# Editing a minibinder against an FBD domain-containing protein

The target is an FBD domain-containing protein from Ericales.

Target sequence: MVPIFVSLLYWQKLKIFEARISPDVGCLVISQLADWCKNMTEIRLHGSVLMEREVTCLVEGLSGLKILDVCESTLSCAALGIMLDGRLKCVREINVLHCKFVGNNGEDARADYLDFRVFRDEMLEKACGMKSLKKFVHCLEGTCLHCKNRSSENK

Starting binder: MSAKEKILILLFQLIAELLKQIIKKKKKKAEKILRFKFSDGGKPGILEFRVTVEKDDDDDLRIKIEELN

Structure prediction before any mutation:
Amino acid sequence: MVPIFVSLLYWQKLKIFEARISPDVGCLVISQLADWCKNMTEIRLHGSVLMEREVTCLVEGLSGLKILDVCESTLSCAALGIMLDGRLKCVREINVLHCKFVGNNGEDARADYLDFRVFRDEMLEKACGMKSLKKFVHCLEGTCLHCKNRSSENK
Amino acid sequence: MSAKEKILILLFQLIAELLKQIIKKKKKKAEKILRFKFSDGGKPGILEFRVTVEKDDDDDLRIKIEELN
């Protein structure tokens, strides 16, 4: 728990959070925002790493969230499932464009075509089931040149 | 106390200070750079964060945290 020197009312006035910080610090910041800044409507975390723990904090703590933009980040497959499990009742936009998806062992989820196709179909079905969601931005359905180039650069 | 926990405390203390400037002193924007010096394997390093709190046209408060080189 981080000491707070301002009244809780000040923290509750925060609506928009945008960050480009390293994953090590970012995960701690996310958990504190979810605990204290309950009226957040928009979160943008670009180039970050989000696992189940971070996303669970967001969906459980920030029920009024309208925009969740994590483009160009690394996500666990389970983390995407949590974003789309319906607990974000007010969310209108989720952006996971150009994300790297990793499995339980840290392996690239795109490496196994059949497993990734099952994952893709499950996530698209979950997104369709979210009544408030108007915009789901992703590159799950085809070959993405951006994601392809990232893979070849790692060699 | 770990270095990560120290950084978190300092970031939130700075955010609170900037919030106070916006709310109590009626400013629209407050910004400051936080520098954190550390030692990693005996080598000194510096983490720098630009922290901005501002009130937009709809009177909504926003935070931006940007790690610098």

All structures and outcomes here come from computer predictions of the interface, not from measurements.

## The binder's third strand

Trial 1 changes binder Leu61 to Trp and Glu67 to Tyr, and computed binding goes down. Trp61 simply repeats leucine's contacts. Tyr67 keeps the backbone hydrogen bond to target Arg20 but loses glutamate's packing against Ile21 and Ser22 and its hydrogen bonds to Ser22, which looks like the greater cost.

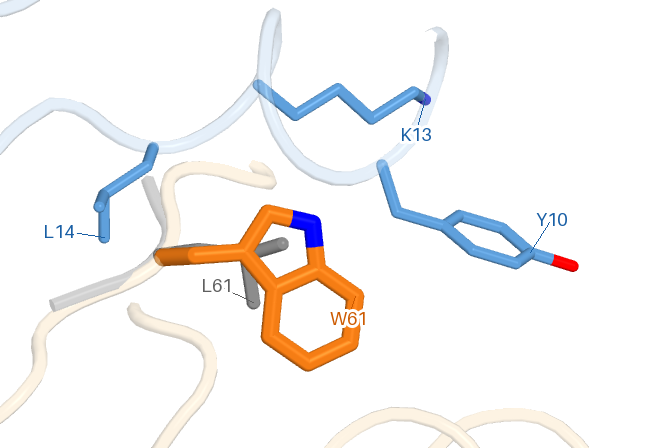
Binder Leu61 to Trp, with the old side chain gray, the new one orange, and target Tyr10, Lys13 and Leu14 blue. Each close-up shows one of several predicted models, with close polar atoms joined by dashes; some don't hold up in repeat predictions, and the text doesn't count them.

Trial 2, Leu61 to Phe with Glu67 to Phe, is also expected to reduce affinity. Phe61 adds a backbone hydrogen bond to target Lys13, but Phe67 merely rests against target Arg20, without the hydrogen bonds glutamate makes. Binder Ile65 loses its backbone bond to Arg20 too, suggesting that this end of the strand pairing loosens. The starting design remains the running best.

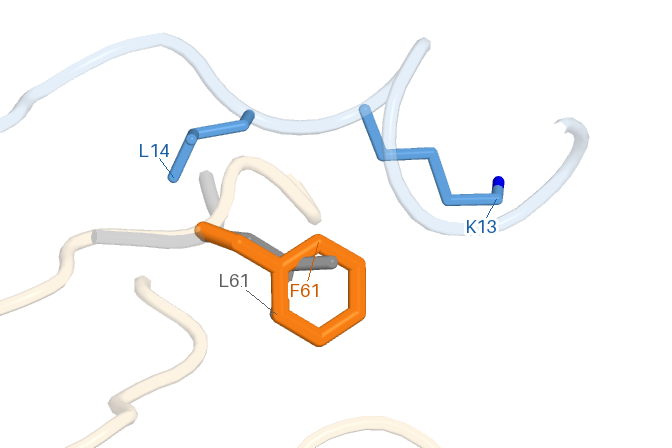
Binder Leu61 to Phe beside target Lys13 and Leu14.

## The first helix and the neighbouring strands

In trial 3, Leu8 to Glu and Glu66 to Leu improve the modelled interface, and both enter the running best. On the helix, Glu8 gives up leucine's contact with target Val29 but stays against Leu28 and Gln32, now hydrogen bonding to the latter. Leu66 lies against target Arg20, which Glu66 only grazes, plausibly using the arginine's nonpolar stem. Either edit could supply the gain.

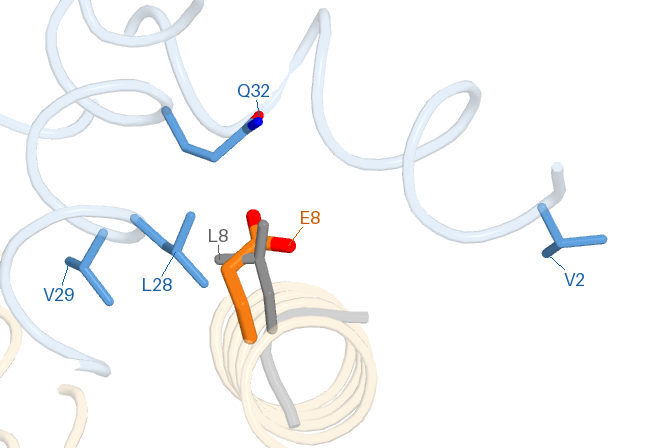
Binder Leu8 to Glu with target Val2, Leu28, Val29 and Gln32.

Trial 4 pairs Phe12 to Glu with Phe49 to Asn, and the modelled interface deteriorates sharply. Binder Phe12 sits among target Trp11, Val29 and Gln32, while Phe49, on the second strand, covers target Ile21. Their polar replacements hardly reach the target, so lost hydrophobic packing is the likely cause.

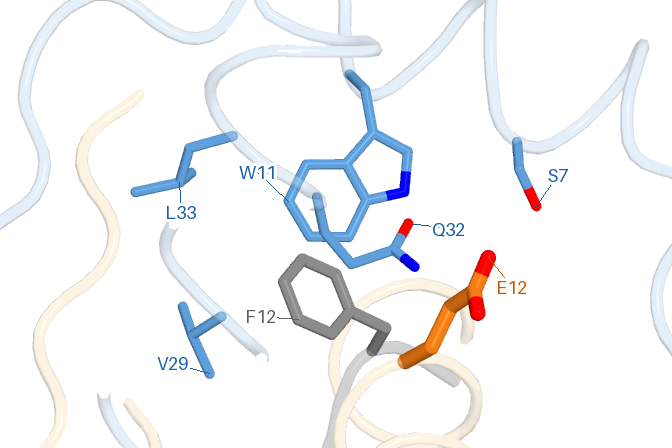
Binder Phe12 to Glu with target Ser7, Trp11, Val29, Gln32 and Leu33.

With Glu8 to Ser and Phe12 to Tyr, trial 5 lowers computed binding. The short Ser8 retains target Leu28 but loses Gln32. Tyr12 preserves the ring's packing and hydrogen bonds to the backbone of target Val29 and Leu33. Those bonds may not repay the cost of burying a hydroxyl, or the loss at position 8 may dominate.

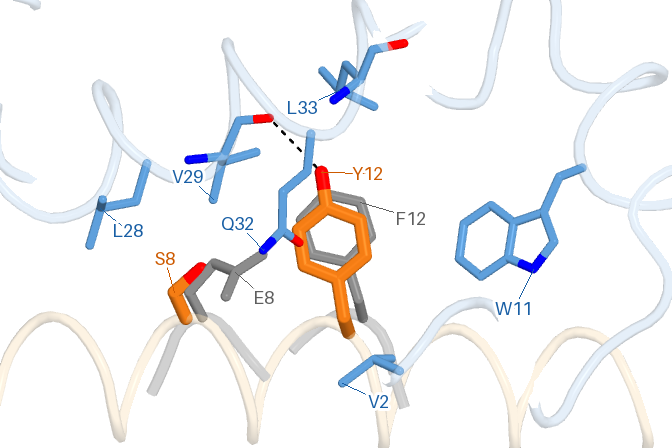
Binder Phe12 to Tyr and Glu8 to Ser with target Trp11, Leu28, Val29, Gln32 and Leu33.

## Around target Arg20, Ile21 and Ser22

Trial 6 makes Asp60 to Ala and Glu67 to Arg, and predicted affinity falls steeply. Ala60 still touches target Lys15. Arg67, however, only brushes target Arg20 and Ser22, losing the hydrogen bonds to both and the contact with Ile21. A long, positive side chain probably cannot replace glutamate as a hydrogen bond acceptor here.

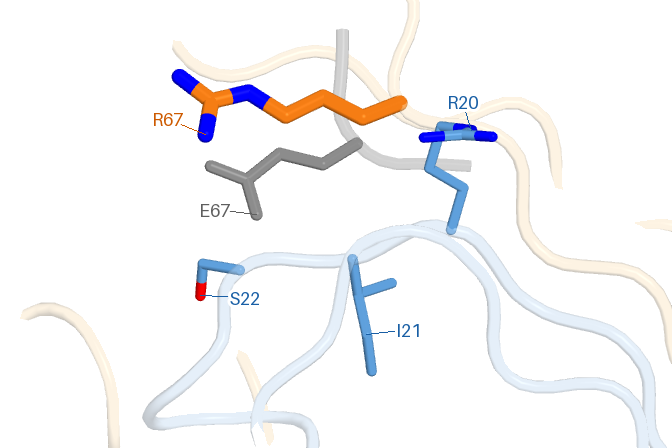
Binder Glu67 to Arg with target Arg20, Ile21 and Ser22.

Lys4 to Arg and Glu67 to Asn, in trial 7, are expected to reduce affinity greatly. Arg4 leaves target Asp24 and finds no firm replacement. Asn67 holds the backbone bond to target Arg20 but loses Ile21 and Ser22. Asparagine can accept hydrogen bonds, yet it is a carbon shorter than glutamate and may lack the reach.

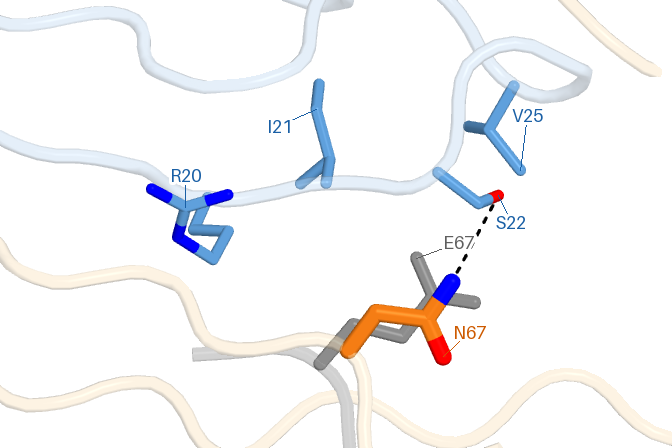
Binder Glu67 to Asn with target Arg20, Ile21, Ser22 and Val25.

Trial 8 combines Phe12 to Ala with Phe49 to Gln, and computed binding drops a long way. Ala12 touches target Ile4 but vacates the patch around Trp11, Val29 and Gln32, while Gln49 only skims target Ile21 and Ser22. As in trial 4, both rings go together, so their contributions cannot be separated.

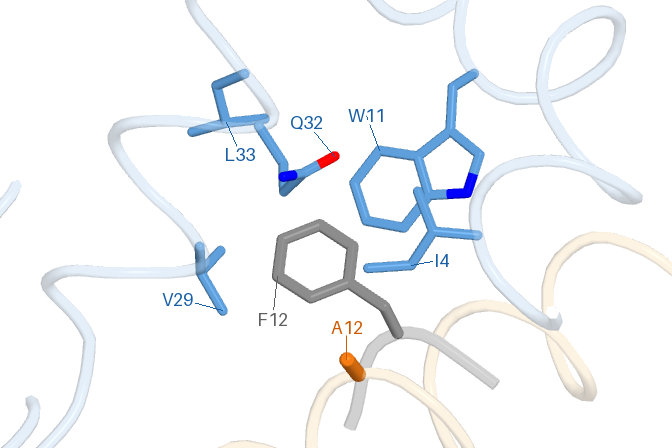
Binder Phe12 to Ala with target Ile4, Trp11, Val29, Gln32 and Leu33.

## Target Asp24 and the stretch from Tyr10 to Lys15

Trial 9 changes Lys4 to Glu and Leu19 to Met, a pair that is expected to enhance affinity and joins the running best. Glu4 adds contact with target Val25, though it puts a negative charge near target Asp24. Met19 meets target Tyr10 and Trp11, as leucine does.

Elsewhere, binder Asp60 gains a salt bridge to target Lys15 and binder Leu61 a backbone bond to target Lys13, while a salt bridge to target Glu18 and a hydrogen bond to Ser22 disappear. These mixed changes do not clearly explain the gain.

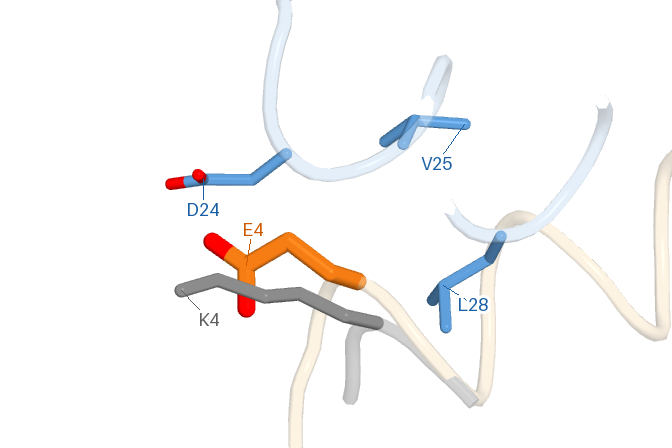
Binder Lys4 to Glu with target Asp24, Val25 and Leu28.

After Gln13 to Leu and Leu61 to Gln in trial 10, the modelled interface deteriorates. Binder position 13 has no consistent target contact with either residue. Gln61 keeps the backbone pairing but loses leucine's contact with target Leu14, which suggests that this spot prefers a hydrophobic partner.

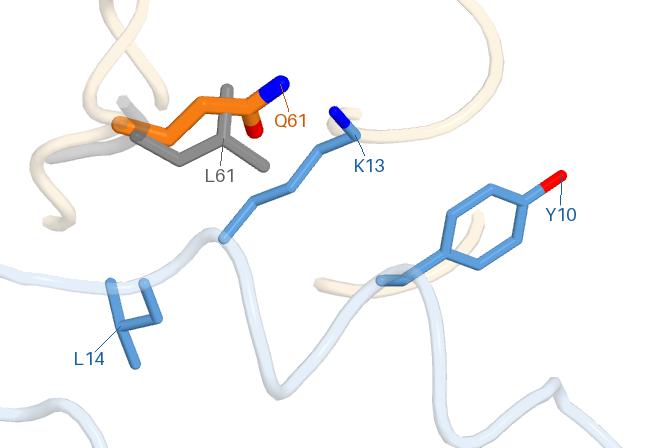
Binder Leu61 to Gln with target Tyr10, Lys13 and Leu14.

Trial 11 brings Ala16 to Leu and Leu61 to Phe, and computed binding goes up, making this the running best. Where Ala16 reaches only target Trp11, Leu16 also meets Ser7 and Tyr10, apparently filling spare room against the target helix. Phe61 keeps leucine's contacts. The new packing points to Leu16, although neither edit is tested alone, and the result hints that Phe67 is the liability in trial 2.

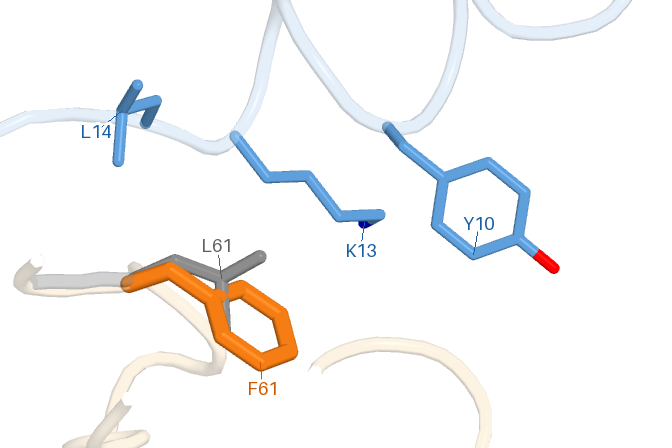
Binder Leu61 to Phe with target Tyr10, Lys13 and Leu14.

## The helix face against target Trp11 and Val25

In trial 12, Phe12 to Val with Ile15 to Arg makes the modelled interface much worse. Val12 keeps target Gln32 but loses Trp11, Val29 and Leu33, so hydrophobicity without size seems insufficient. Arg15 still touches target Trp11 but brings a charge to a nonpolar surface, and binder Met19 loses its contact with that ring.

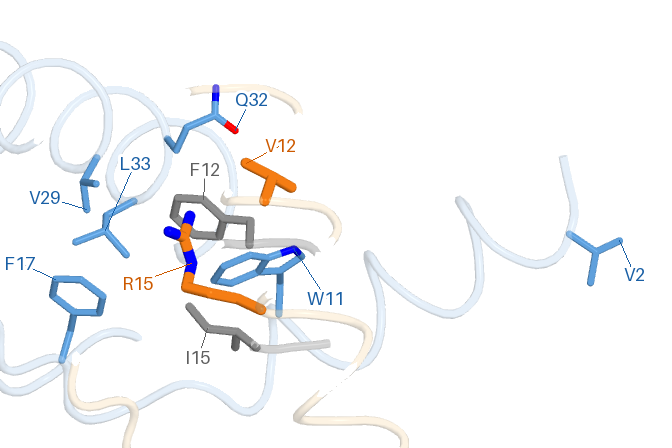
Binder Phe12 to Val and Ile15 to Arg with target Trp11, Phe17, Val29, Gln32 and Leu33.

Trial 13 tests Ile7 to His and Glu8 to Gln, with a large fall in predicted affinity. His7 scarcely meets target Val25, which isoleucine covers, and Gln8 keeps target Leu28 and Gln32 but loses the Val29 contact that Glu8 has in the running best. Binder Leu66 and Glu67 also lose their packing against target Arg20 and Ile21, respectively, so a poorer helix fit may disturb the strand.

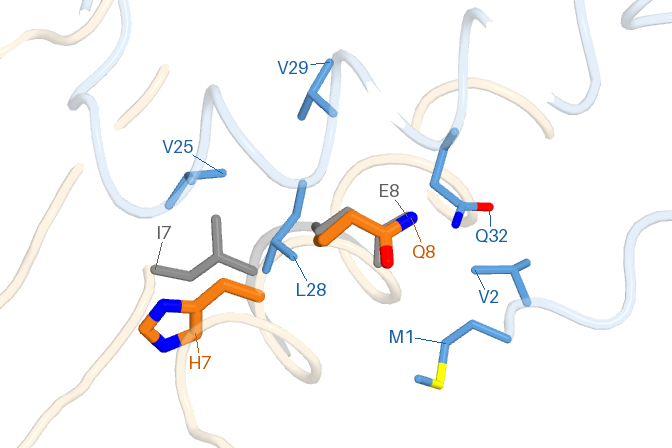
Binder Glu8 to Gln and Ile7 to His with target Val25, Leu28, Val29 and Gln32.

Leu11 to Met and Ile23 to Val leave computed binding about level in trial 14, and neither is kept. Met11 settles against target Ile21 and Val25, where leucine makes little contact, while the shorter Val23 withdraws from target Tyr10. The gain and loss may cancel.

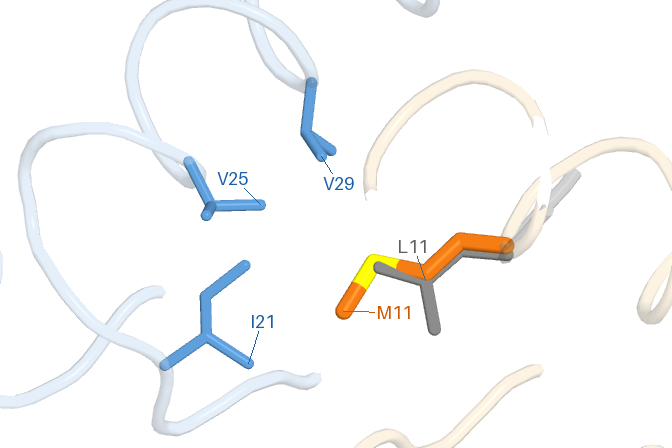
Binder Leu11 to Met with target Ile21, Val25 and Val29.

## The polar edges of the interface

Trial 15 changes Glu4 to Asn and Asp60 to Gln, and predicted affinity hardly moves, so the running best stands. Asn4 stays against target Asp24 and Val25 without the like charge, while Gln60 touches target Lys15 without the salt bridge. Either the effects offset each other or neither charge matters much.

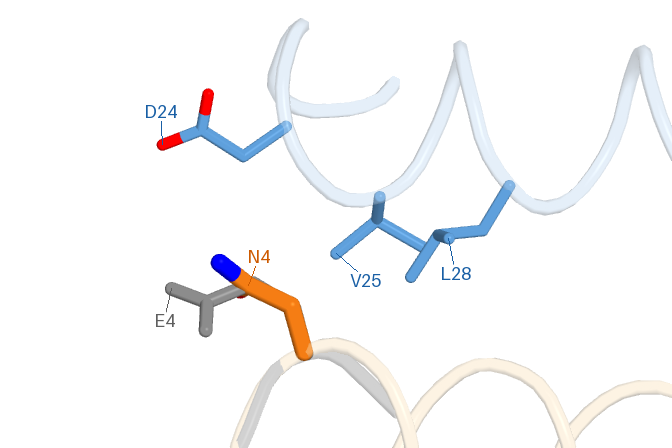
Binder Glu4 to Asn with target Asp24, Val25 and Leu28.

With Arg62 to Phe and Glu67 to Tyr in trial 16, the modelled interface deteriorates severely. Phe62 keeps target Ile16 and adds Glu18. Tyr67 again retains only the backbone bond to target Arg20, losing Ile21 and Ser22. The resemblance to trial 1 makes tyrosine the likelier cause.

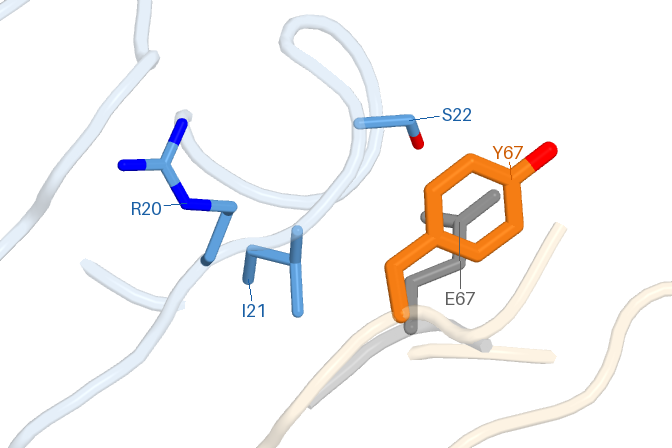
Binder Glu67 to Tyr with target Arg20, Ile21 and Ser22.

Trial 17, Glu4 to Lys with Glu67 to Gln, leaves computed binding essentially unchanged and is not carried forward. Lys4 stays beside target Asp24 and trades Val25 for Leu28. Gln67 reproduces glutamate's contacts with target Arg20, Ile21 and the Ser22 backbone, suggesting that length and hydrogen bonding matter more here than charge.

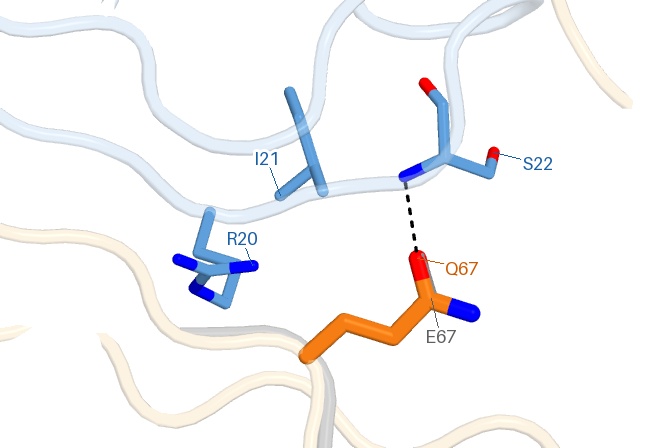
Binder Glu67 to Gln with target Arg20, Ile21 and Ser22.

## Near target Met1 and Gln32

Trial 18 introduces Ile9 to Pro and Phe12 to Tyr, which are expected to reduce affinity. Pro9 loses isoleucine's contact with target Met1 and, lacking a backbone NH, may distort the helix. Tyr12 keeps target Trp11 and Gln32 and reaches Trp36, but leaves Val29 and Leu33. Binder Ile7 also slips off target Val25.

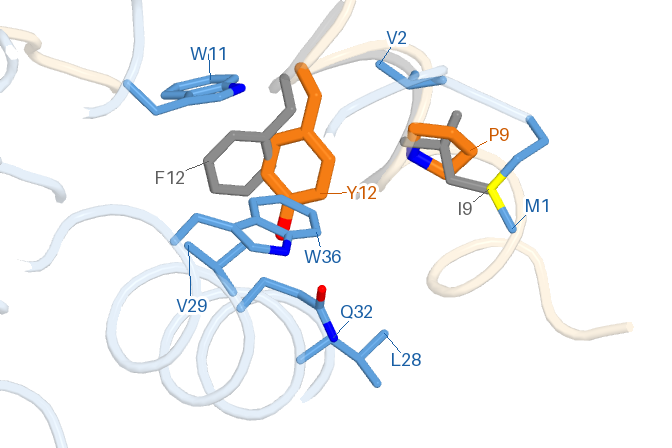
Binder Phe12 to Tyr and Ile9 to Pro with target Met1, Trp11, Val29, Gln32 and Trp36.

## The whole interface

The best design overall comes from trial 11 and carries Lys4 to Glu, Leu8 to Glu, Ala16 to Leu, Leu19 to Met, Leu61 to Phe and Glu66 to Leu. Its computed binding is far better than the starting design's, and its interface is predicted with confidence.

Final binder: MSAEEKIEILLFQLILELMKQIIKKKKKKAEKILRFKFSDGGKPGILEFRVTVEKDDDDDFRIKILELN

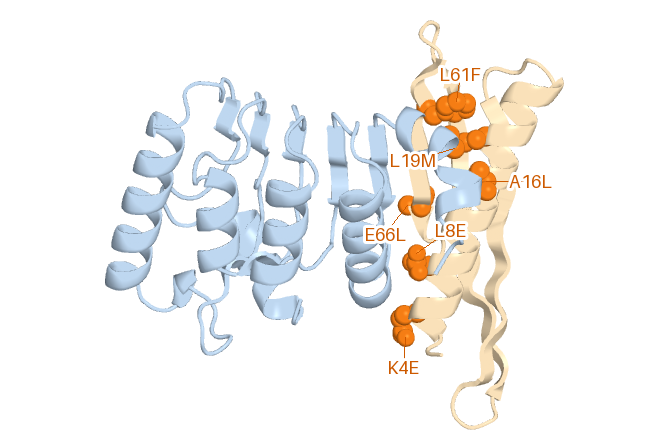
The final complex, with the target pale blue, the binder pale orange and side chains that differ from the start as orange spheres.

The predictions favor a binder that pairs a strand with the target's backbone from Lys13 to Arg20 and lays a largely hydrophobic helix face alongside. On that binder strand, Leu or Phe at 61 covers target Leu14, Ile63 and Ile65 meet target Phe17, and Leu66 rests on target Arg20. Position 67 is best served by Glu or Gln, which reach target Ile21 and the Ser22 backbone.

On the binder helix, the favored arrangement has Phe12 among target Trp11, Val29, Gln32 and Leu33, with Ile7 against target Val25 and Glu8 against target Leu28 and Gln32. Sizeable nonpolar side chains at 15, 16 and 19 cover target Tyr10 and Trp11, and Phe49 on the second strand covers target Ile21. Binder position 4 appears permissive, accepting Glu, Asn or Lys.

Since the edits all come in pairs, the cautions are inferences. The predictions argue against aromatics, Arg or Asn at 67, smaller or more polar residues at 12, polar replacements at 7, 49 or 61, a charge at 15, and proline within the helix.